The starting design is an antibody Fv set against a cyclase from Actinomycetota, or possibly one domain of it.

Target sequence: MSTLLAIRHNVADFSVWRVSYDRAATIRATHGCTADSVFRSAEYPNDVFVTHEFPSHAQASAFVADPQLHKLMEVAGVASAPRFEIFDRA

Starting design: VH: EVQLVQSGAEVKKPGESLKISCKGSGYTFSNHRLGWVRQMPGKGLEWMGIIYAYNSKIRYSPSFQGQVTISADKSISTAYLQWSSLKASDTAMYYCARFIVFSGSFAFWGQGTLVTVSS VL: DIVMTQSPDSLAVSLGERATINCKSSQSLRDGSNIFYPLAWYQQKPGQPPKLLIYWASLKASGVPDRFSGSGSGTDFTLTISSLQAEDVAVYYCQQAENRIPTFGQGTKVEIK

All the structures and binding outcomes here come from prediction, not experiment. Numbering is sequential along each chain; binder residues carry VH or VL, and the rest are the target's.

CDR-H3 sits between a helix and a loop of the target, with VH Phe102 against His70, Met73, Pro82 and Phe84, and VH Val101 on Ala79 and Ser80. CDR-L1 follows the strand from Arg83 to Ile86, while VL Tyr55, VL Trp56 and VL Leu59 cover His70 and Ala65.

## Design 1

VH His32Asn + VH Phe102Gln + VL Ser33His is predicted to weaken binding greatly. No reliable pose emerges, so the new contacts are unknown. Trading the ring of VH Phe102 for a polar amide in a largely hydrophobic site is a plausible cause, but VH His32 on Val75 and VL Ser33 on Glu85 are replaced too.

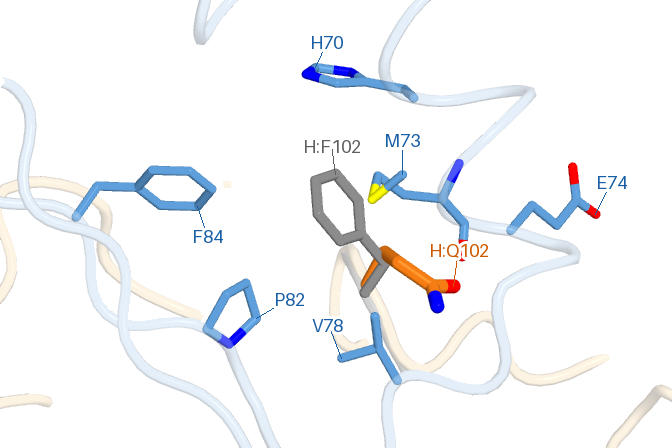
VH Phe102Gln, laid onto the earlier pose near His70, Met73 and Phe84, with the old side chain gray, the new one orange and target residues blue. Here and below, any dashes link polar atoms that lie close in one sampled model; the discussion ignores those that don't recur across predictions.

## Design 2

With VH Phe102Trp alone, the Fv is expected to be a stronger binder. The indole keeps the phenylalanine's contacts and also reaches Glu74 and Val78, probably filling the site more completely. This becomes the current lead.

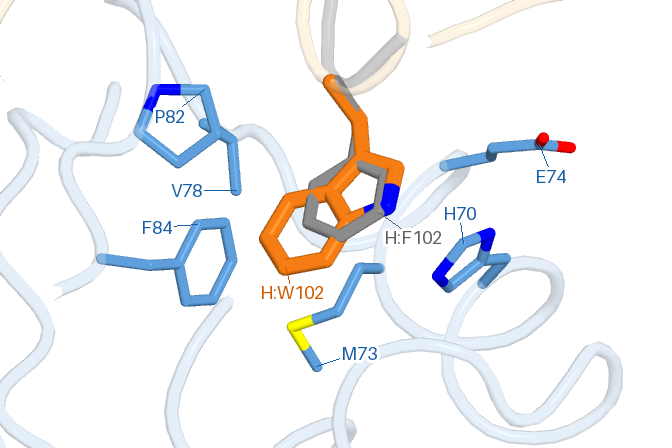
VH Phe102Trp among His70, Met73, Glu74, Val78, Pro82 and Phe84.

## Design 3

For VL Gly32His + VL Asn34Phe + VL Arg100Gly, the predicted effect is negative. The backbone hydrogen bond to Phe84 passes from VL Asn34 to VL His32, and VL Phe34 lies on Glu85. VL Ile35 loses Phe84 and Ile86, and the CDR-L3 glycine gives up Ala81. CDR-L1 seems to shift along the strand at the expense of hydrophobic packing.

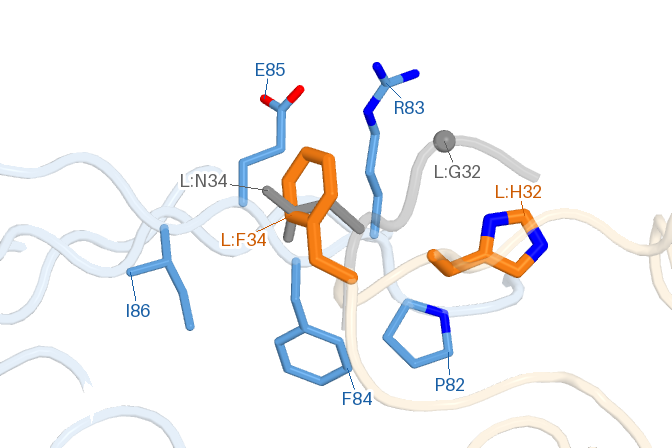
VL Asn34Phe and VL Gly32His beside Arg83, Phe84 and Glu85.

## Design 4

VL Gly32Pro is predicted to weaken binding. The proline rests on Arg83, which the glycine only grazed, but VH Trp102 loses Glu74 and VL Arg100 trades Ala81 packing for a hydrogen bond to the Ala79 backbone. Proline's restricted backbone may suit this loop poorly.

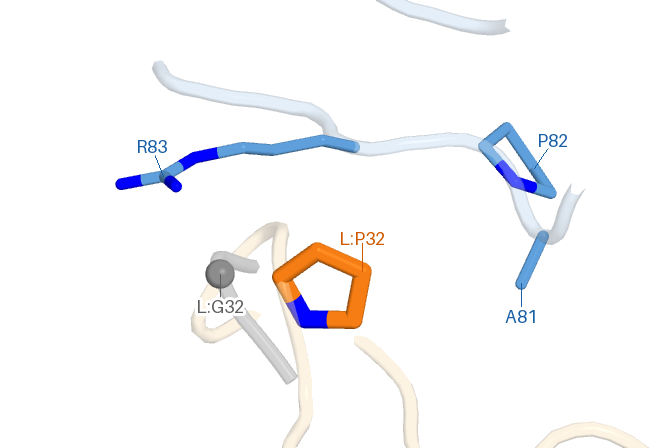
VL Gly32Pro with Ala81, Pro82 and Arg83.

## Design 5

VH Val101Met is expected to make a much weaker binder. Valine lies against Val78, Ala79 and Ser80, whereas methionine retains only Ser80. A compact, branched side chain apparently fits this loop better than a long one, and a regained salt bridge from VH Arg98 to Glu74 does not compensate.

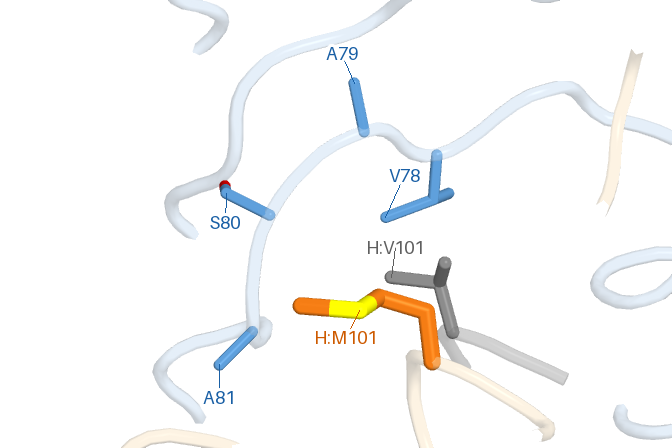
VH Val101Met against Val78, Ala79 and Ser80.

## Design 6

The predicted effect of VH Arg33Ser + VL Ile35Leu + VL Leu59Tyr is negative. The leucine keeps Phe84 but drops Ile86, and the serine loses arginine's glancing contact with Ala79. The tyrosine adds His70 to Ala65, yet VH Trp102 leaves Phe84. Thinner packing on the strand may be the cost, though no replacement is isolated.

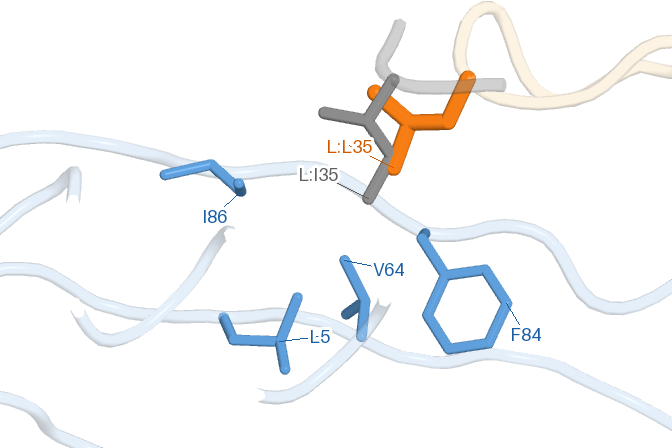
VL Ile35Leu near Val64, Phe84 and Ile86.

## Design 7

VL Ser33Gly is predicted to weaken binding sharply. In the current lead, this serine hydrogen-bonds to the Phe84 backbone; glycine merely brushes the strand. Across the interface, VH His32, VH Ile100 and VH Val101 lose Val75, Glu74 and Ala79 respectively, suggesting that the Fv settles differently.

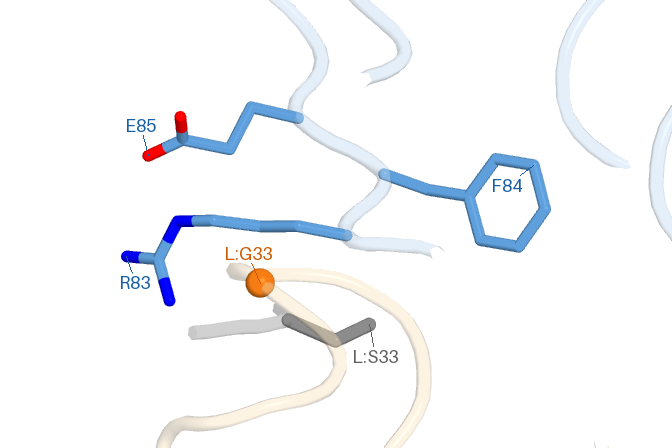
VL Ser33Gly beside Arg83, Phe84 and Glu85.

## Design 8

VH Ile100Val + VL Ser33Gly + VL Phe36Val is expected to give a stronger binder. The smaller valines preserve contact with Glu74 and Phe84 respectively. The serine's hydrogen bond goes again, but now VL Asn34 bonds to the Phe84 backbone and leans on Arg83, while VL Asp31 forms a salt bridge with that arginine.

The glycine's effect thus depends on context; perhaps less bulk nearby lets CDR-L1 reseat. All three replacements join VH Trp102 in the current lead.

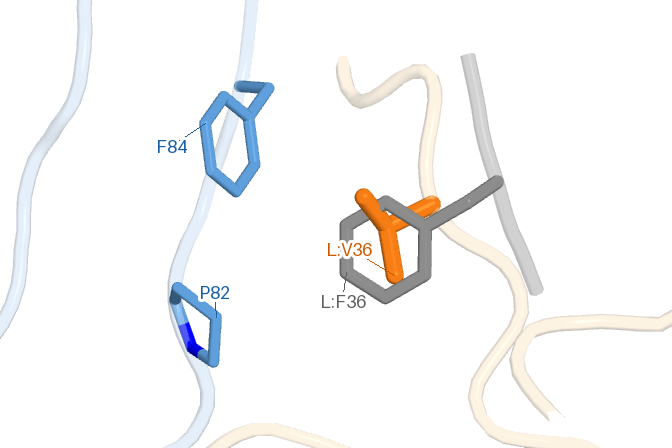
VL Phe36Val with Pro82 and Phe84.

## Design 9

For VH Val101Ala + VL Gly33Ser + VL Asn34Arg + VL Leu59Val, the predicted effect is strongly negative. The alanine gains a backbone bond to Ala81 but loses Val78 and Ser80, and VL Arg34 brings positive charge close to Arg83. Both are plausible liabilities. The restored serine bonds to Glu85, VL Val59 touches His70 instead of Ala65, and VH Trp102 loses Pro82 and its hydrogen bond to His70.

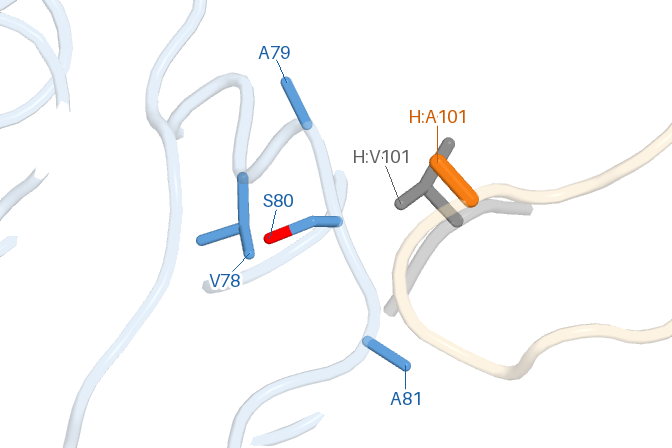
VH Val101Ala along Val78, Ala79, Ser80 and Ala81.

## Design 10

VH His32Phe + VL Gly33Asp + VL Val36Ala is predicted to weaken binding. The phenylalanine adds Glu74 to Val75, and the alanine still reaches Phe84. The aspartate takes over VL Asn34's contacts with Arg83 and the Phe84 backbone, while the VL Asp31 salt bridge disappears. The new acid seems to displace existing interactions more than add to them.

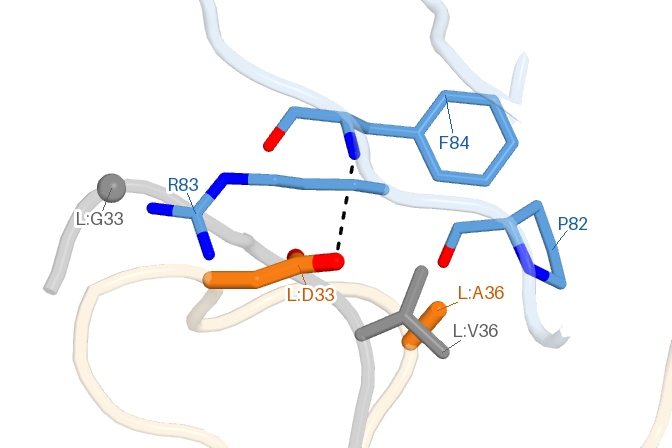
VL Gly33Asp and VL Val36Ala near Arg83 and Phe84, with the old binder laid onto the new pose.

## Design 11

A much weaker binder is expected from VH Trp102Tyr + VL Asp31Tyr + VL Asn34His + VL Leu59Phe. VH Tyr102 keeps most of the indole's packing but lacks Glu74 and the hydrogen bond to His70. VL Tyr31 exchanges the Arg83 salt bridge for Ala81, and VL His34 hardly meets the strand. These polar losses probably outweigh the contact VL Phe59 adds with His70.

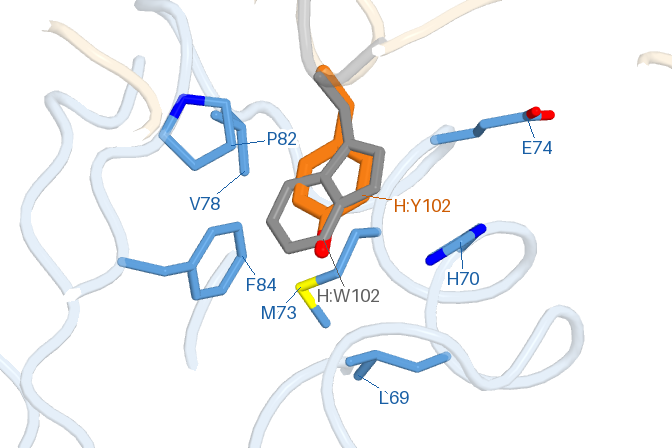
VH Trp102Tyr among His70, Met73, Val78, Pro82 and Phe84.

## Design 12

VH Val101Met, now on the current lead, is again predicted to weaken binding greatly. Methionine holds only Ala79 this time, and neighbouring VH Trp102 loses Val78 and its bond to His70. A poor fit here seems to unsettle the rest of CDR-H3.

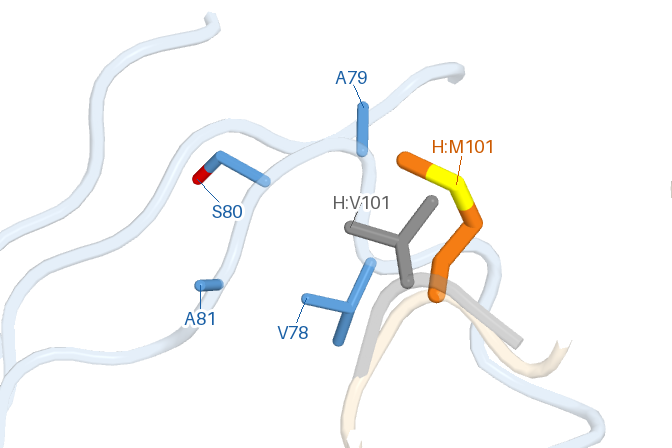
VH Val101Met beside Val78, Ala79, Ser80 and Ala81.

## Design 13

With VL Asp31Glu + VL Asn34His + VL Ile35Gln + VL Tyr55Phe, the predicted effect is negative. Glutamine gives up the isoleucine's packing on Val64, Phe84 and Ile86, a patch presumably ill suited to an amide, though VL His34 picks up Ile86 and bonds to the Phe84 backbone. The glutamate keeps the charge but not the Arg83 salt bridge, and VL Phe55, lacking a hydroxyl, loses the hydrogen bond to His70.

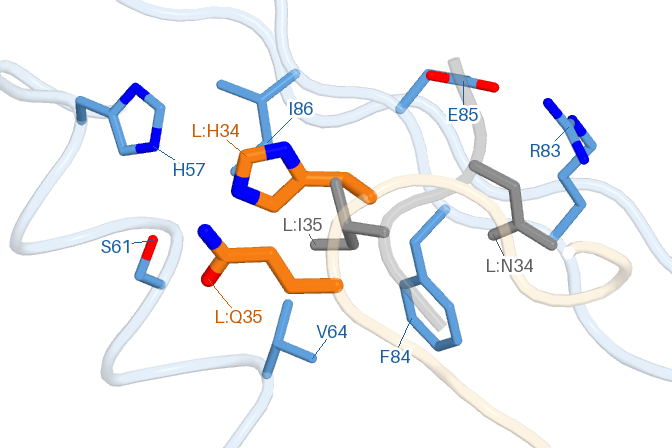
VL Asn34His and VL Ile35Gln near Val64, Phe84 and Ile86.

## Design 14

VH Arg33Ile + VL Gly33Tyr + VL Ile35Phe is expected to yield a far weaker binder. VL Phe35 covers the same hydrophobic patch but loses the backbone bond to Phe84. The tyrosine lies on Arg83, whose salt bridge to VL Asp31 is gone, and VH Ile33 has no lasting contact. Crowding in CDR-L1 is possible, but the contacts do not fully explain so large a drop.

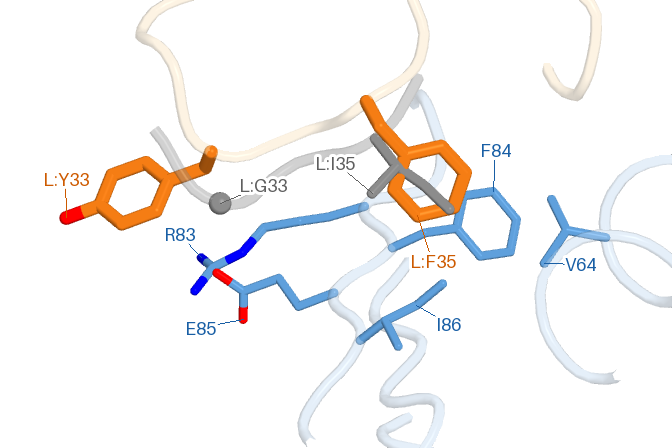
VL Ile35Phe and VL Gly33Tyr with Val64, Arg83, Phe84 and Ile86.

## Design 15

VH Val100Ile + VH Val101Gln + VL Tyr55Leu is predicted to weaken binding severely. The isoleucine still touches Glu74, but the glutamine drops Ala79, and both VL Leu55 and VH Trp102 lack the earlier hydrogen bonds to His70. A long side chain at VH 101 is again suspect, although it is not isolated here.

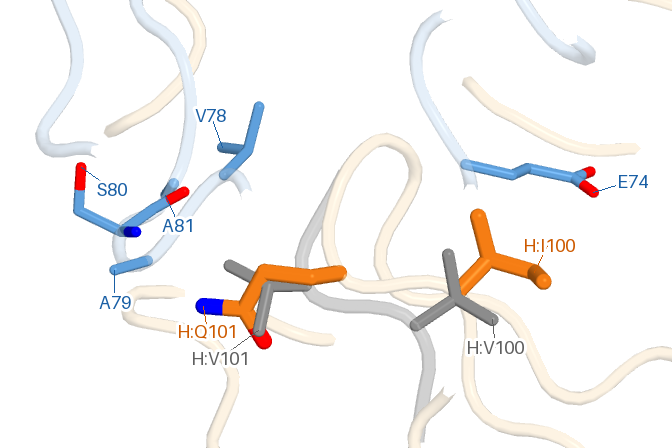
VH Val101Gln and VH Val100Ile near Glu74, Val78, Ala79 and Ser80.

## Design 16

The predicted effect of VH Tyr52Leu + VH Val100Asn + VL Pro38Phe + VL Arg100Glu is positive. Two VL positions that had no stable contact now engage the target's loop. VL Phe38 lies against Ala81 and Pro82, while VL Glu100 meets Ser80 and Ala81 and hydrogen-bonds to the Ala81 backbone.

Neither new VH residue holds the target, so a faint contact with Ala12 and the packing on Glu74 are lost. Better coverage of the loop is the likely gain, though the four replacements cannot be separated. All are carried forward.

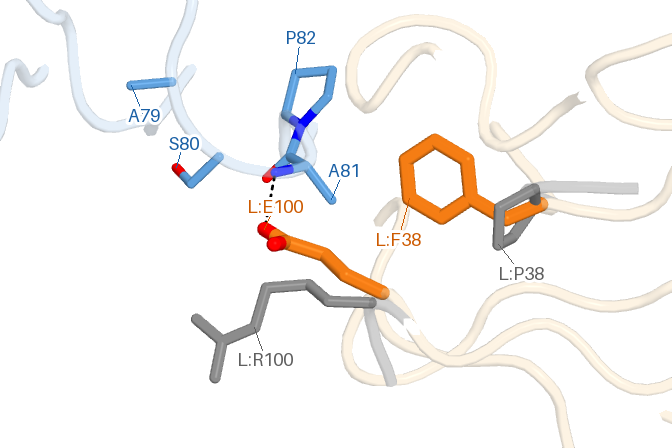
VL Arg100Glu and VL Pro38Phe against Ser80, Ala81 and Pro82.

## What the target wants

Design 16 is the best overall, with a confidently modelled interface, and is expected to be a much stronger binder than the start.

Final design: VH: EVQLVQSGAEVKKPGESLKISCKGSGYTFSNHRLGWVRQMPGKGLEWMGIILAYNSKIRYSPSFQGQVTISADKSISTAYLQWSSLKASDTAMYYCARFNVWSGSFAFWGQGTLVTVSS VL: DIVMTQSPDSLAVSLGERATINCKSSQSLRDGGNIVYFLAWYQQKPGQPPKLLIYWASLKASGVPDRFSGSGSGTDFTLTISSLQAEDVAVYYCQQAENEIPTFGQGTKVEIK

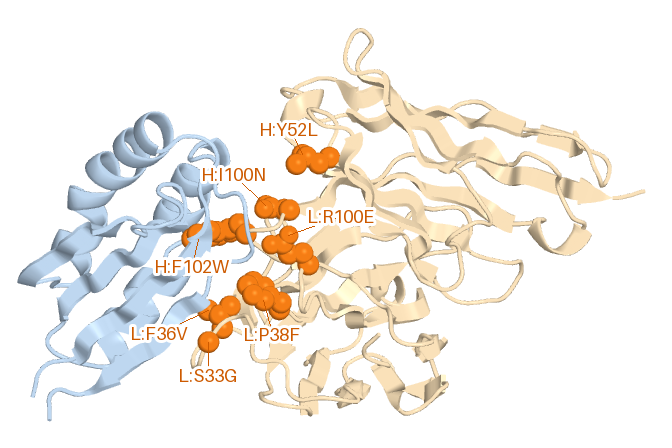
The final complex, with the target pale blue, the binder pale orange and side chains that differ from the start as orange spheres.

The predictions favor tryptophan at VH 102, spanning His70, Met73, Val78, Pro82 and Phe84, with a compact valine at VH 101 against Ala79 and Ser80. These preferences rest on single replacements and are the firmest.

From combined replacements, they also favor isoleucine at VL 35 on Phe84 and Ile86, valine at VL 36 on Phe84, and a tyrosine hydroxyl at VL 55 for His70. VL Trp56 and VL Leu59 complete the contact with the helices. Along the Ala79 to Pro82 loop, the preferred design offers an aromatic ring at VL 38 and backbone hydrogen bonds from VL Glu100 and VH Arg33.

The predictions argue against long side chains at VH 101, proline at VL 32 and, less certainly, polar amides on the hydrophobic patches or positive charge beside Arg83. The VH Arg98 salt bridge to Glu74 is not worth chasing, since it returns in several designs predicted to be weaker. CDR-L1 is best judged as a unit, because glycine at VL 33 is favored only alongside other replacements.